The target is an NmrA family NAD(P)-binding protein from Xanthomonas hortorum.

Target sequence (possibly one domain of the protein): MVTSENILVTGATGLLGRRVVAALRKVAPSAHVIGLVRDSAKAQDLAAAGVELRMASYDDLPALRAALVGVDKLLLISSREPLNNAP

Starting minibinder sequence: LLSIDEILEKLRRRFKYVKATPRGNGIYVIEATYSDSPDAWWYLYTVDVRKREVLGAVPMSRELYEIFMEENVIVLGSQESVKREFLEIINQ

The predicted pose of the binder on its target:
Amino acid sequence: MVTSENILVTGATGLLGRRVVAALRKVAPSAHVIGLVRDSAKAQDLAAAGVELRMASYDDLPALRAALVGVDKLLLISSREPLNNAP
Amino acid sequence: LLSIDEILEKLRRRFKYVKATPRGNGIYVIEATYSDSPDAWWYLYTVDVRKREVLGAVPMSRELYEIFMEENVIVLGSQESVKREFLEIINQ
Repeated sequence: MVTSENILVTGATGLLGRRVVAALRKVAPSAHVIGLVRDSAKAQDLAAAGVELRMASYDDLPALRAALVGVDKLLLISSREPLNNAP
Repeated sequence: LLSIDEILEKLRRRFKYVKATPRGNGIYVIEATYSDSPDAWWYLYTVDVRKREVLGAVPMSRELYEIFMEENVIVLGSQESVKREFLEIINQ
């Protein structure tokens, strides 16, 4: 029996993020894909497709901590603004 | 072929604090910072030493780093400049 992993995808509502979520579900169908979003209104199509949504922004640390509970792997979608605008 | 010990030796020439935690199958999570300052940035690397691949390389604030370590999350994906700097350090 294949055990699933919980994989959280950052930037899931962006153009690249949506493609990554779709690809991940195709290549790893047993994985549980979670989309990290800042605004659930933009993620209705992901929710309809069965992607779990968790809401957090990086400046709300308690929400971020809650969003990471049970997450095995975080897949970072590269952007011009990385985590906390590091140099 | 660099071992994890060789990677850590090279990183410790640049970073003040470096720790590697094995995650199985040749995967290591490496935590690094340049300074003990509470304002210092942390760097999280995920490496596959058997395949000689960098699976993750990200910078983060100390607060975010602490959350990631508390939740024991493996980070995949990289900020390009951070990955490039890591590769330069370990290829010296």

All structures and outcomes here are computed from models of the interface, and none is measured.

The first design makes the replacement F68→L in the binder's second helix and ranks worse than the starting sequence. The phenylalanine rests against target L68 and L74, whereas the leucine variant cannot be placed on the target with confidence. This hydrophobic patch probably needs more bulk than leucine supplies.

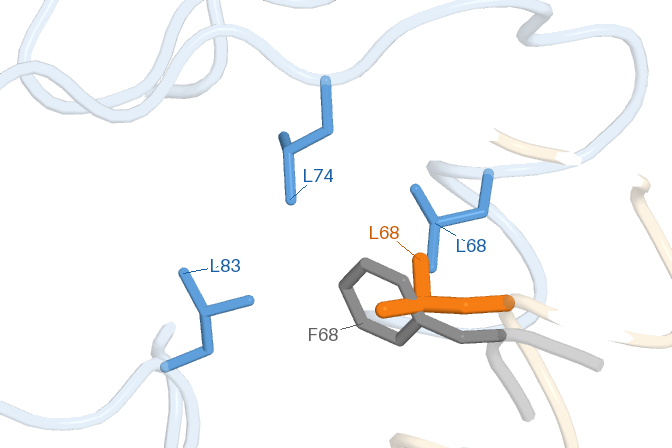
Binder F68→L beside target L68, L74 and L83, with the old side chain in gray, the new one in orange and target residues in blue. Throughout, dashed lines are the polar contacts of just the one model drawn; a bond that most other predictions lack is treated as absent in the text.

L76→R, in the binder's fifth strand, also ranks worse. The original leucine touches target K73, and its backbone hydrogen-bonds with target L74 and L76, pairing the strands. Arginine yields no reliable binding mode, perhaps because a long, charged side chain suits this largely hydrophobic stretch poorly.

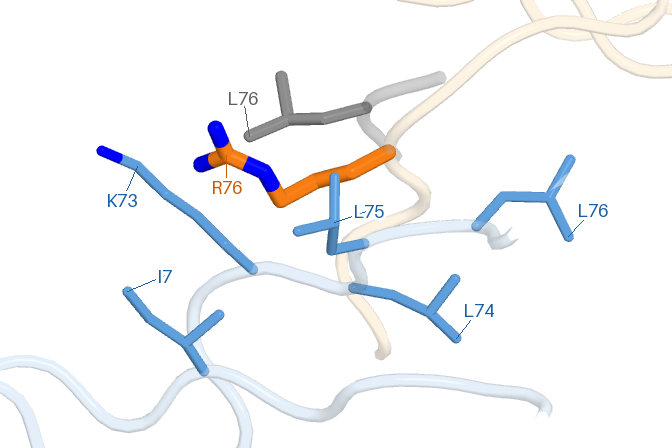
Binder L76→R, overlaid on the earlier design's pose, with target I7, K73, L74, L75 and L76.

With L76→T, the binder ranks below the running best, still the starting sequence. Its placement is again uncertain. Threonine generally favors strands and could make the same backbone bonds, so the likelier cost is the loss of leucine's nonpolar surface.

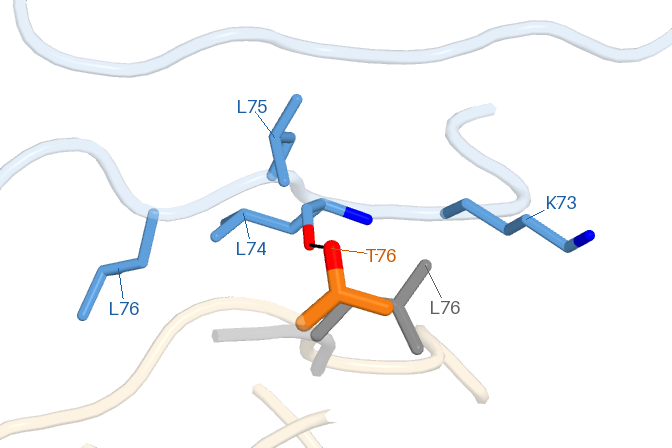
Binder L76→T with target K73, L74, L75 and L76.

E63→A, in the binder's second helix, leaves the ranking about the same and is not kept. The glutamate lies against target L61, which alanine only grazes. That contact appears to contribute little.

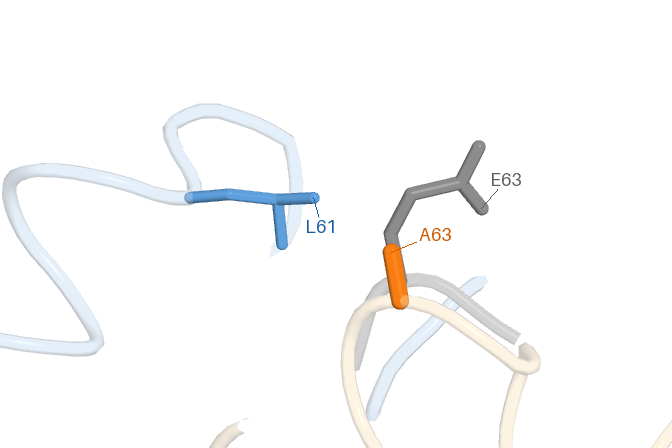
Binder E63→A with target L61.

A worse ranking follows the binder replacement L76→H. Leucine's contact with target K73 and its strand pairing give way to an uncertain pose. Histidine's polar ring seems no better a substitute for the aliphatic side chain than arginine or threonine.

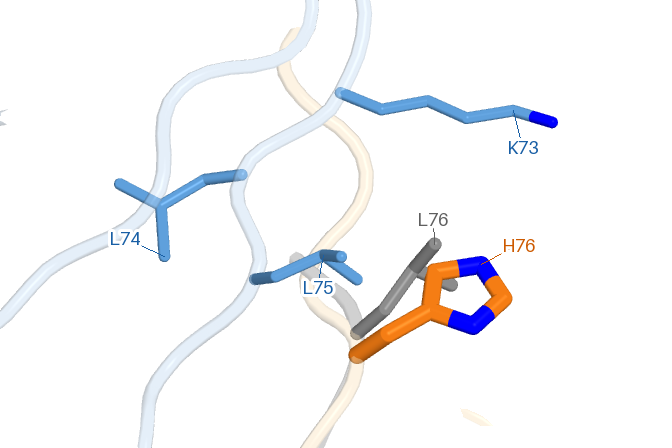
Binder L76→H with target K73, L74 and L75.

E71→Y, in the loop after the binder's second helix, ranks far better and becomes the running best. Glutamate reaches only target L68, while tyrosine also covers target V71 and L74. An aromatic ring plausibly suits these aliphatic residues better than a carboxylate does.

The pose shifts as well. Binder V58 meets target S78, binder L64 trades target L64 for Y58 and L61, and binder V73 leaves target V71 and K73. Some of the gain may come from this repositioning.

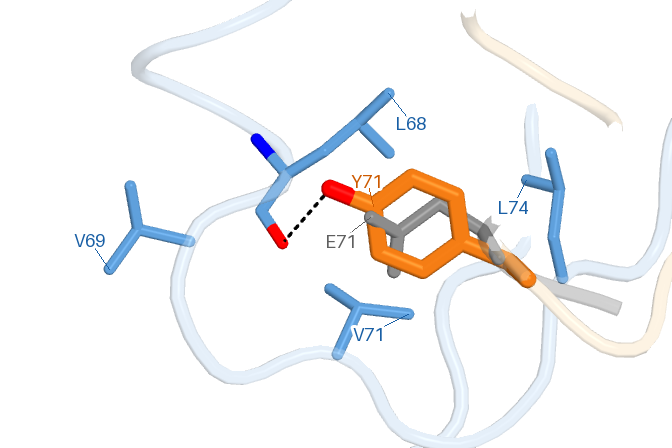
Binder E71→Y with target L68, V69, V71 and L74, the old binder overlaid on the new pose.

The design carrying Y71→N ranks far worse than the running best. Asparagine retains only target L68, and the binder shifts again, its V58 moving from target S78 to L76 and its F68 leaving target Y58. As with glutamate, a smaller polar side chain seems unable to span the patch that tyrosine covers.

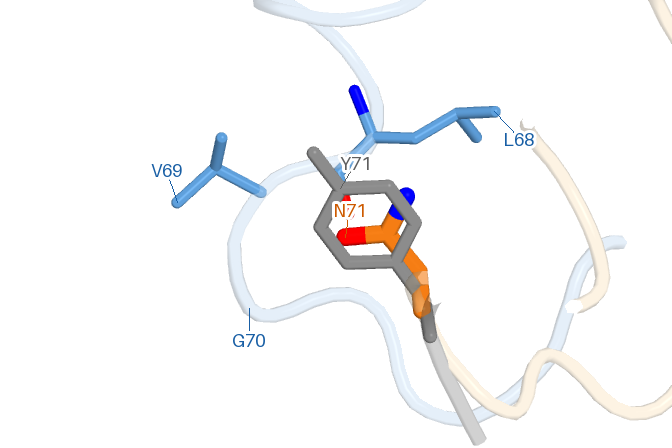
Binder Y71→N with target L68, V69 and G70, the old binder overlaid on the new pose.

N72→I, next along the binder loop, ranks better and joins Y71 in the running best. Asparagine only brushes target D72, K73 and L74. Isoleucine sits against target K73, and its backbone hydrogen-bonds with target L74. Its β-branched side chain favors an extended backbone, which may help lengthen the strand pairing. Elsewhere, binder V58 gains target L83 and binder V73 gains target L76, while binder W41 loses target A86 and binder L64 loses target L61.

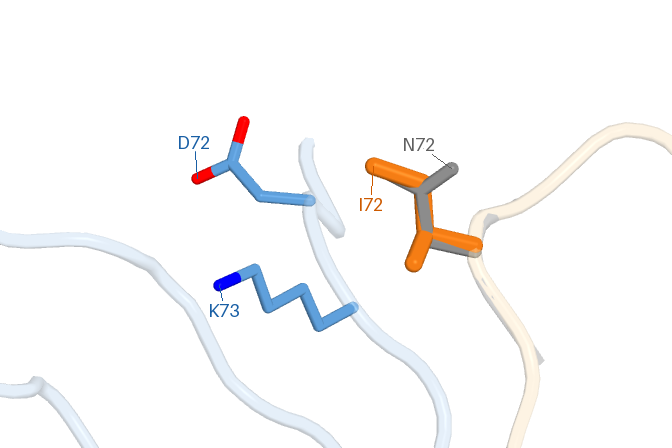
Binder N72→I with target D72 and K73.

The ranking is essentially unchanged by W41→E, in another binder loop, so tryptophan stays. Its ring lies against target P82 and N84, whereas glutamate makes no consistent contact. Binder V58, M60 and L64 also lose touch with target L83. The contacts do not explain why these losses cost so little.

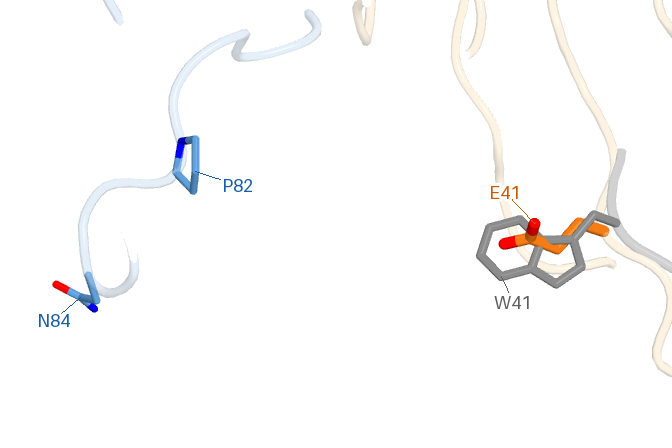
Binder W41→E with target P82 and N84.

E63→R ranks about level with the running best and is not carried forward. Arginine touches target L61 as glutamate does, while binder W41 regains target A86 and binder S61 hydrogen-bonds to target N84. Since neither removing nor reversing the charge matters much, this position appears tolerant.

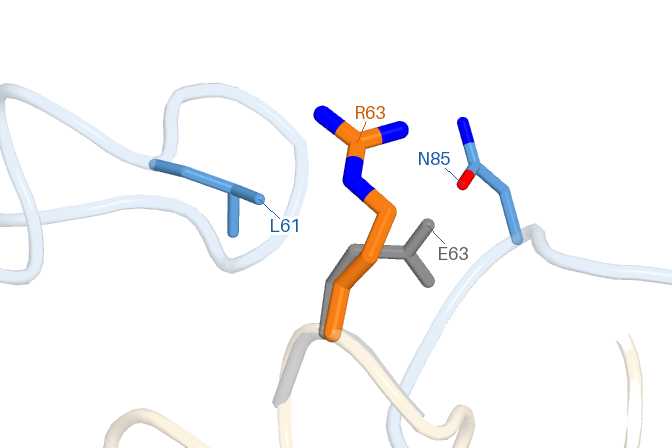
Binder E63→R with target L61 and N85.

The binder replacement L76→W ranks worse. In the current pose, leucine contacts target I77 and pairs through its backbone with target L76 and S78. Tryptophan keeps that pairing but touches target L16 instead of I77. Nearby, the backbone bond to target L74 passes from binder I72 to binder Y71 and V73, and Y71 loses its hydrogen bond to the backbone of target L68. The bulky ring may be pushing the strand out of its preferred alignment.

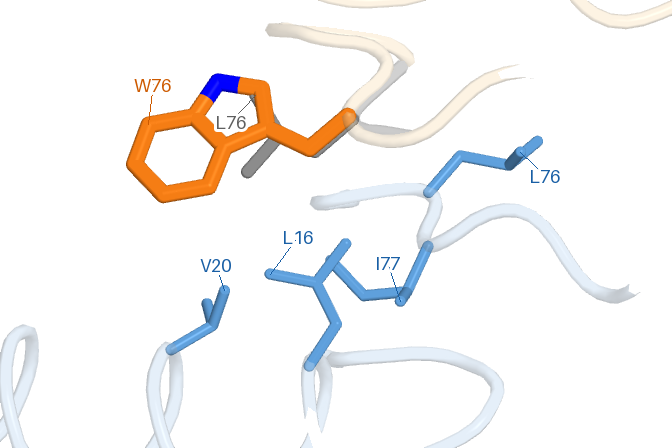
Binder L76→W with target L16, V20, L76 and I77.

V75→A, in the binder's fifth strand, ranks better, and the running best now carries Y71, I72 and A75. Valine presses against target L76, while alanine makes only glancing contact, and no other contacts change. The contacts alone do not account for the gain, though a smaller side chain may ease crowding beside the paired strands.

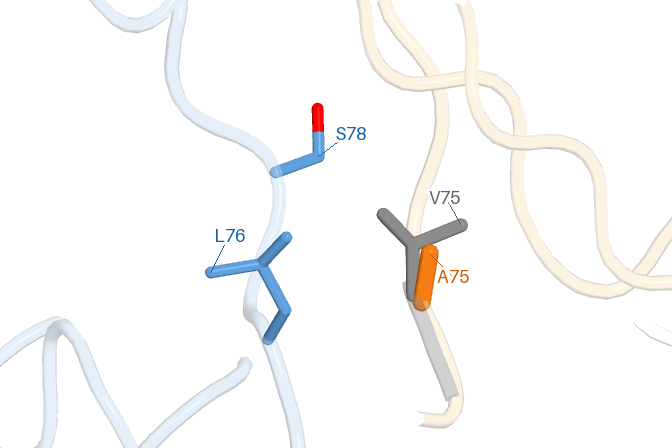
Binder V75→A with target L76 and S78.

E70→F, in the binder's second helix, gives a design that ranks worse. Glutamate forms a salt bridge with target R65, and phenylalanine finds no lasting partner. Binder W41 also slides from target P82 to N85, A86 and P87, and binder P59 loses target P82 and its backbone bond with target L83. Charge pairing seems more useful here than added hydrophobic surface.

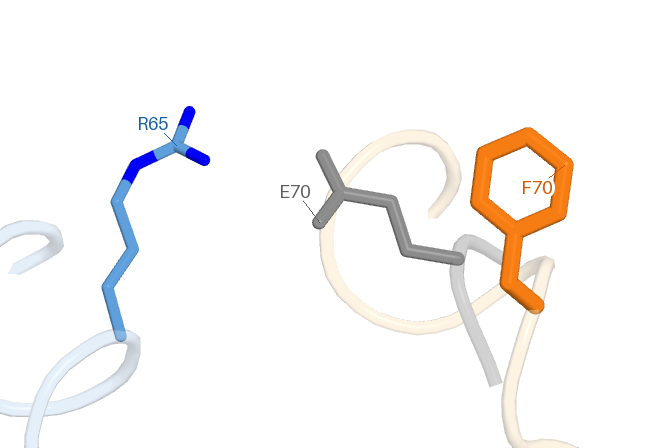
Binder E70→F with target R65.

With W41→D, the binder ranks worse. Aspartate gives up tryptophan's contacts with target P82 and N84. Binder P59 and S61 lose their backbone bonds with target L83, and S61 loses its hydrogen bond to target N85. Glutamate is tolerated at this position on the earlier running best, so the penalty may reflect the disturbed hydrogen bonding more than the missing ring or the added charge.

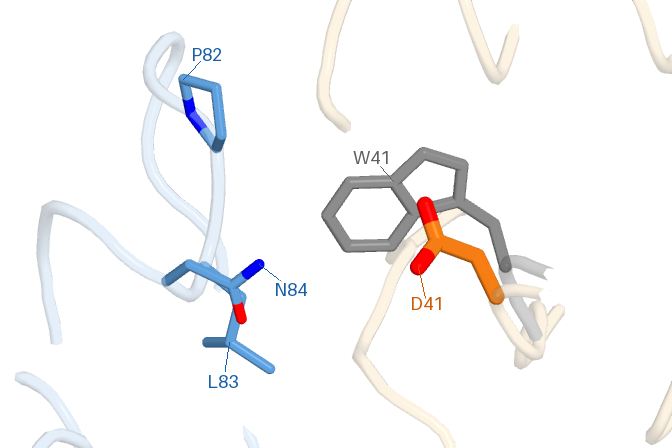
Binder W41→D with target P82, L83 and N84.

A75→Q ranks below the running best. Glutamine restores fuller contact with target L76, and binder I74 gains target L75. However, binder W41 parts from target P82, binder V58 from target S78, and binder S61 loses its backbone bond with target L83. Together with the valine result, this suggests that the site has little room to spare.

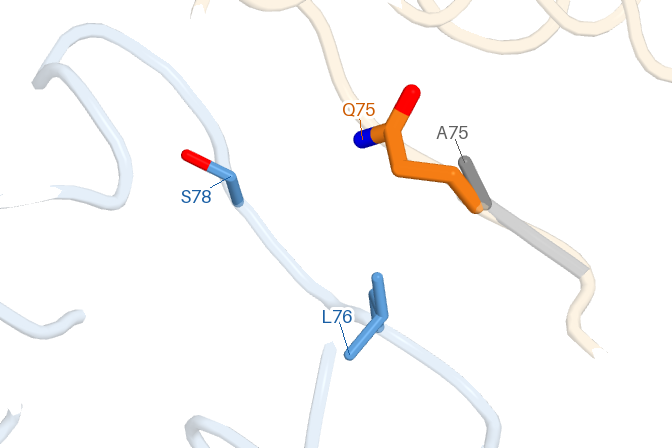
Binder A75→Q with target L76 and S78.

L64→H, in the binder's second helix, ranks worse. Leucine nestles among target Y58, L83, N84 and N85. Histidine instead hydrogen-bonds to the backbone of target Y58 and touches target L61, while binder W41 and P59 lose target P82 and P59 loses its backbone bond with target L83. The new polar bond apparently does not make up for leucine's hold on the target loop.

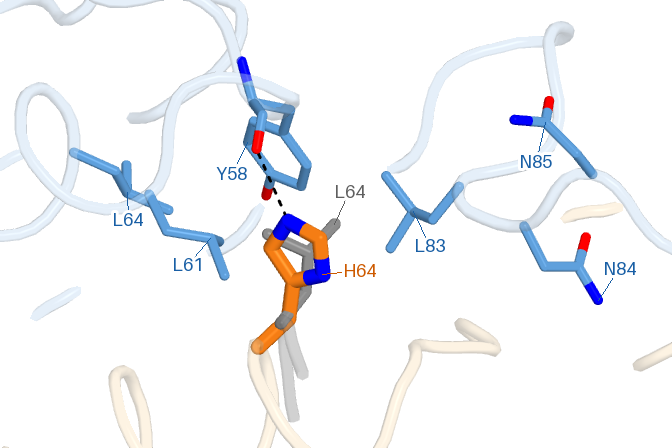
Binder L64→H with target Y58, L61, L64, L83, N84 and N85.

The binder replacement L76→Q ranks far worse. Leucine here contacts target V20 and I77, and glutamine loses this packing despite keeping the backbone bonds with target L76 and S78. Binder W41 also loses target P82, and binder P59 and M60 lose target L83. Strand pairing alone seems insufficient, as this site appears to need a medium-sized hydrophobic side chain too.

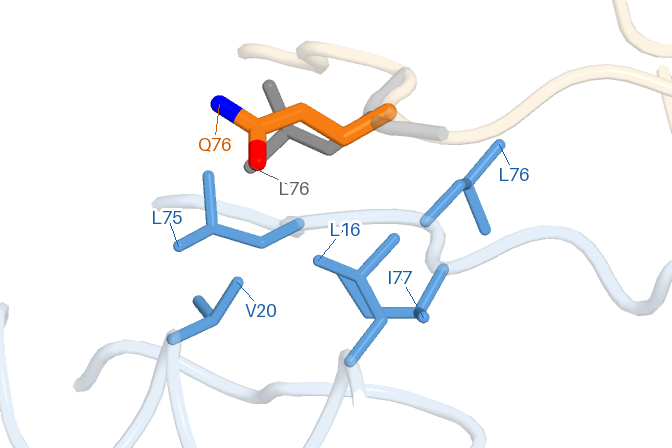
Binder L76→Q with target L16, V20, L75, L76 and I77.

The best design overall combines E71→Y, N72→I and V75→A. It ranks far better than the starting sequence, and its interface is predicted with confidence.

Final sequence: LLSIDEILEKLRRRFKYVKATPRGNGIYVIEATYSDSPDAWWYLYTVDVRKREVLGAVPMSRELYEIFMEYIVIALGSQESVKREFLEIINQ

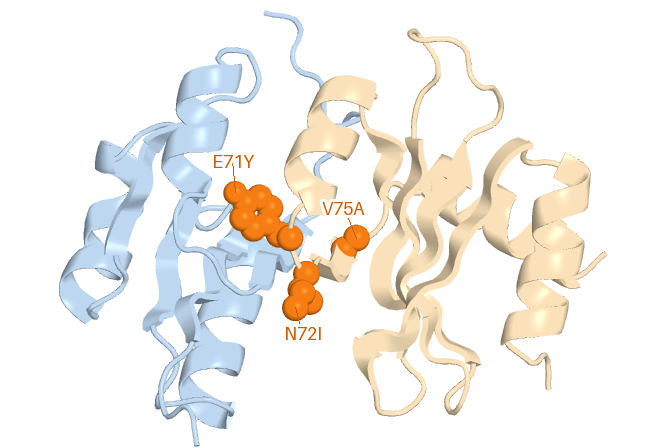
The final complex, with the target in pale blue, the binder in pale orange and side chains that differ from the start as orange spheres.

For this target, the predictions favor a binder that pairs a strand with the target's own and covers the hydrophobic surface beside it. Binder I72, I74 and L76 make backbone bonds along target L74, L76 and S78. Isoleucine is preferred to asparagine at binder position 72, and a small side chain is preferred at 75. Position 76 favors leucine, which reaches target V20 and I77, over every charged, polar or bulkier alternative tried.

Large aromatic side chains are favored at binder positions 68 and 71, with F68 against target Y58, L64, L68, L74 and L76, and Y71 against target L68 and V71. Binder 64 favors leucine between target Y58 and the L83–N85 loop, and binder 70 favors an acidic partner for target R65. Binder P59 and S61 hold target L83 through backbone bonds that several lower-ranking designs disturb.

Binder position 63 accepts alanine or arginine, and position 41 accepts glutamate, though not aspartate. The predictions disfavor smaller side chains at binder 68 and 71, polar ones at 64 and 76, extra bulk at 75 and 76, and trading the salt bridge at 70 for an aromatic ring.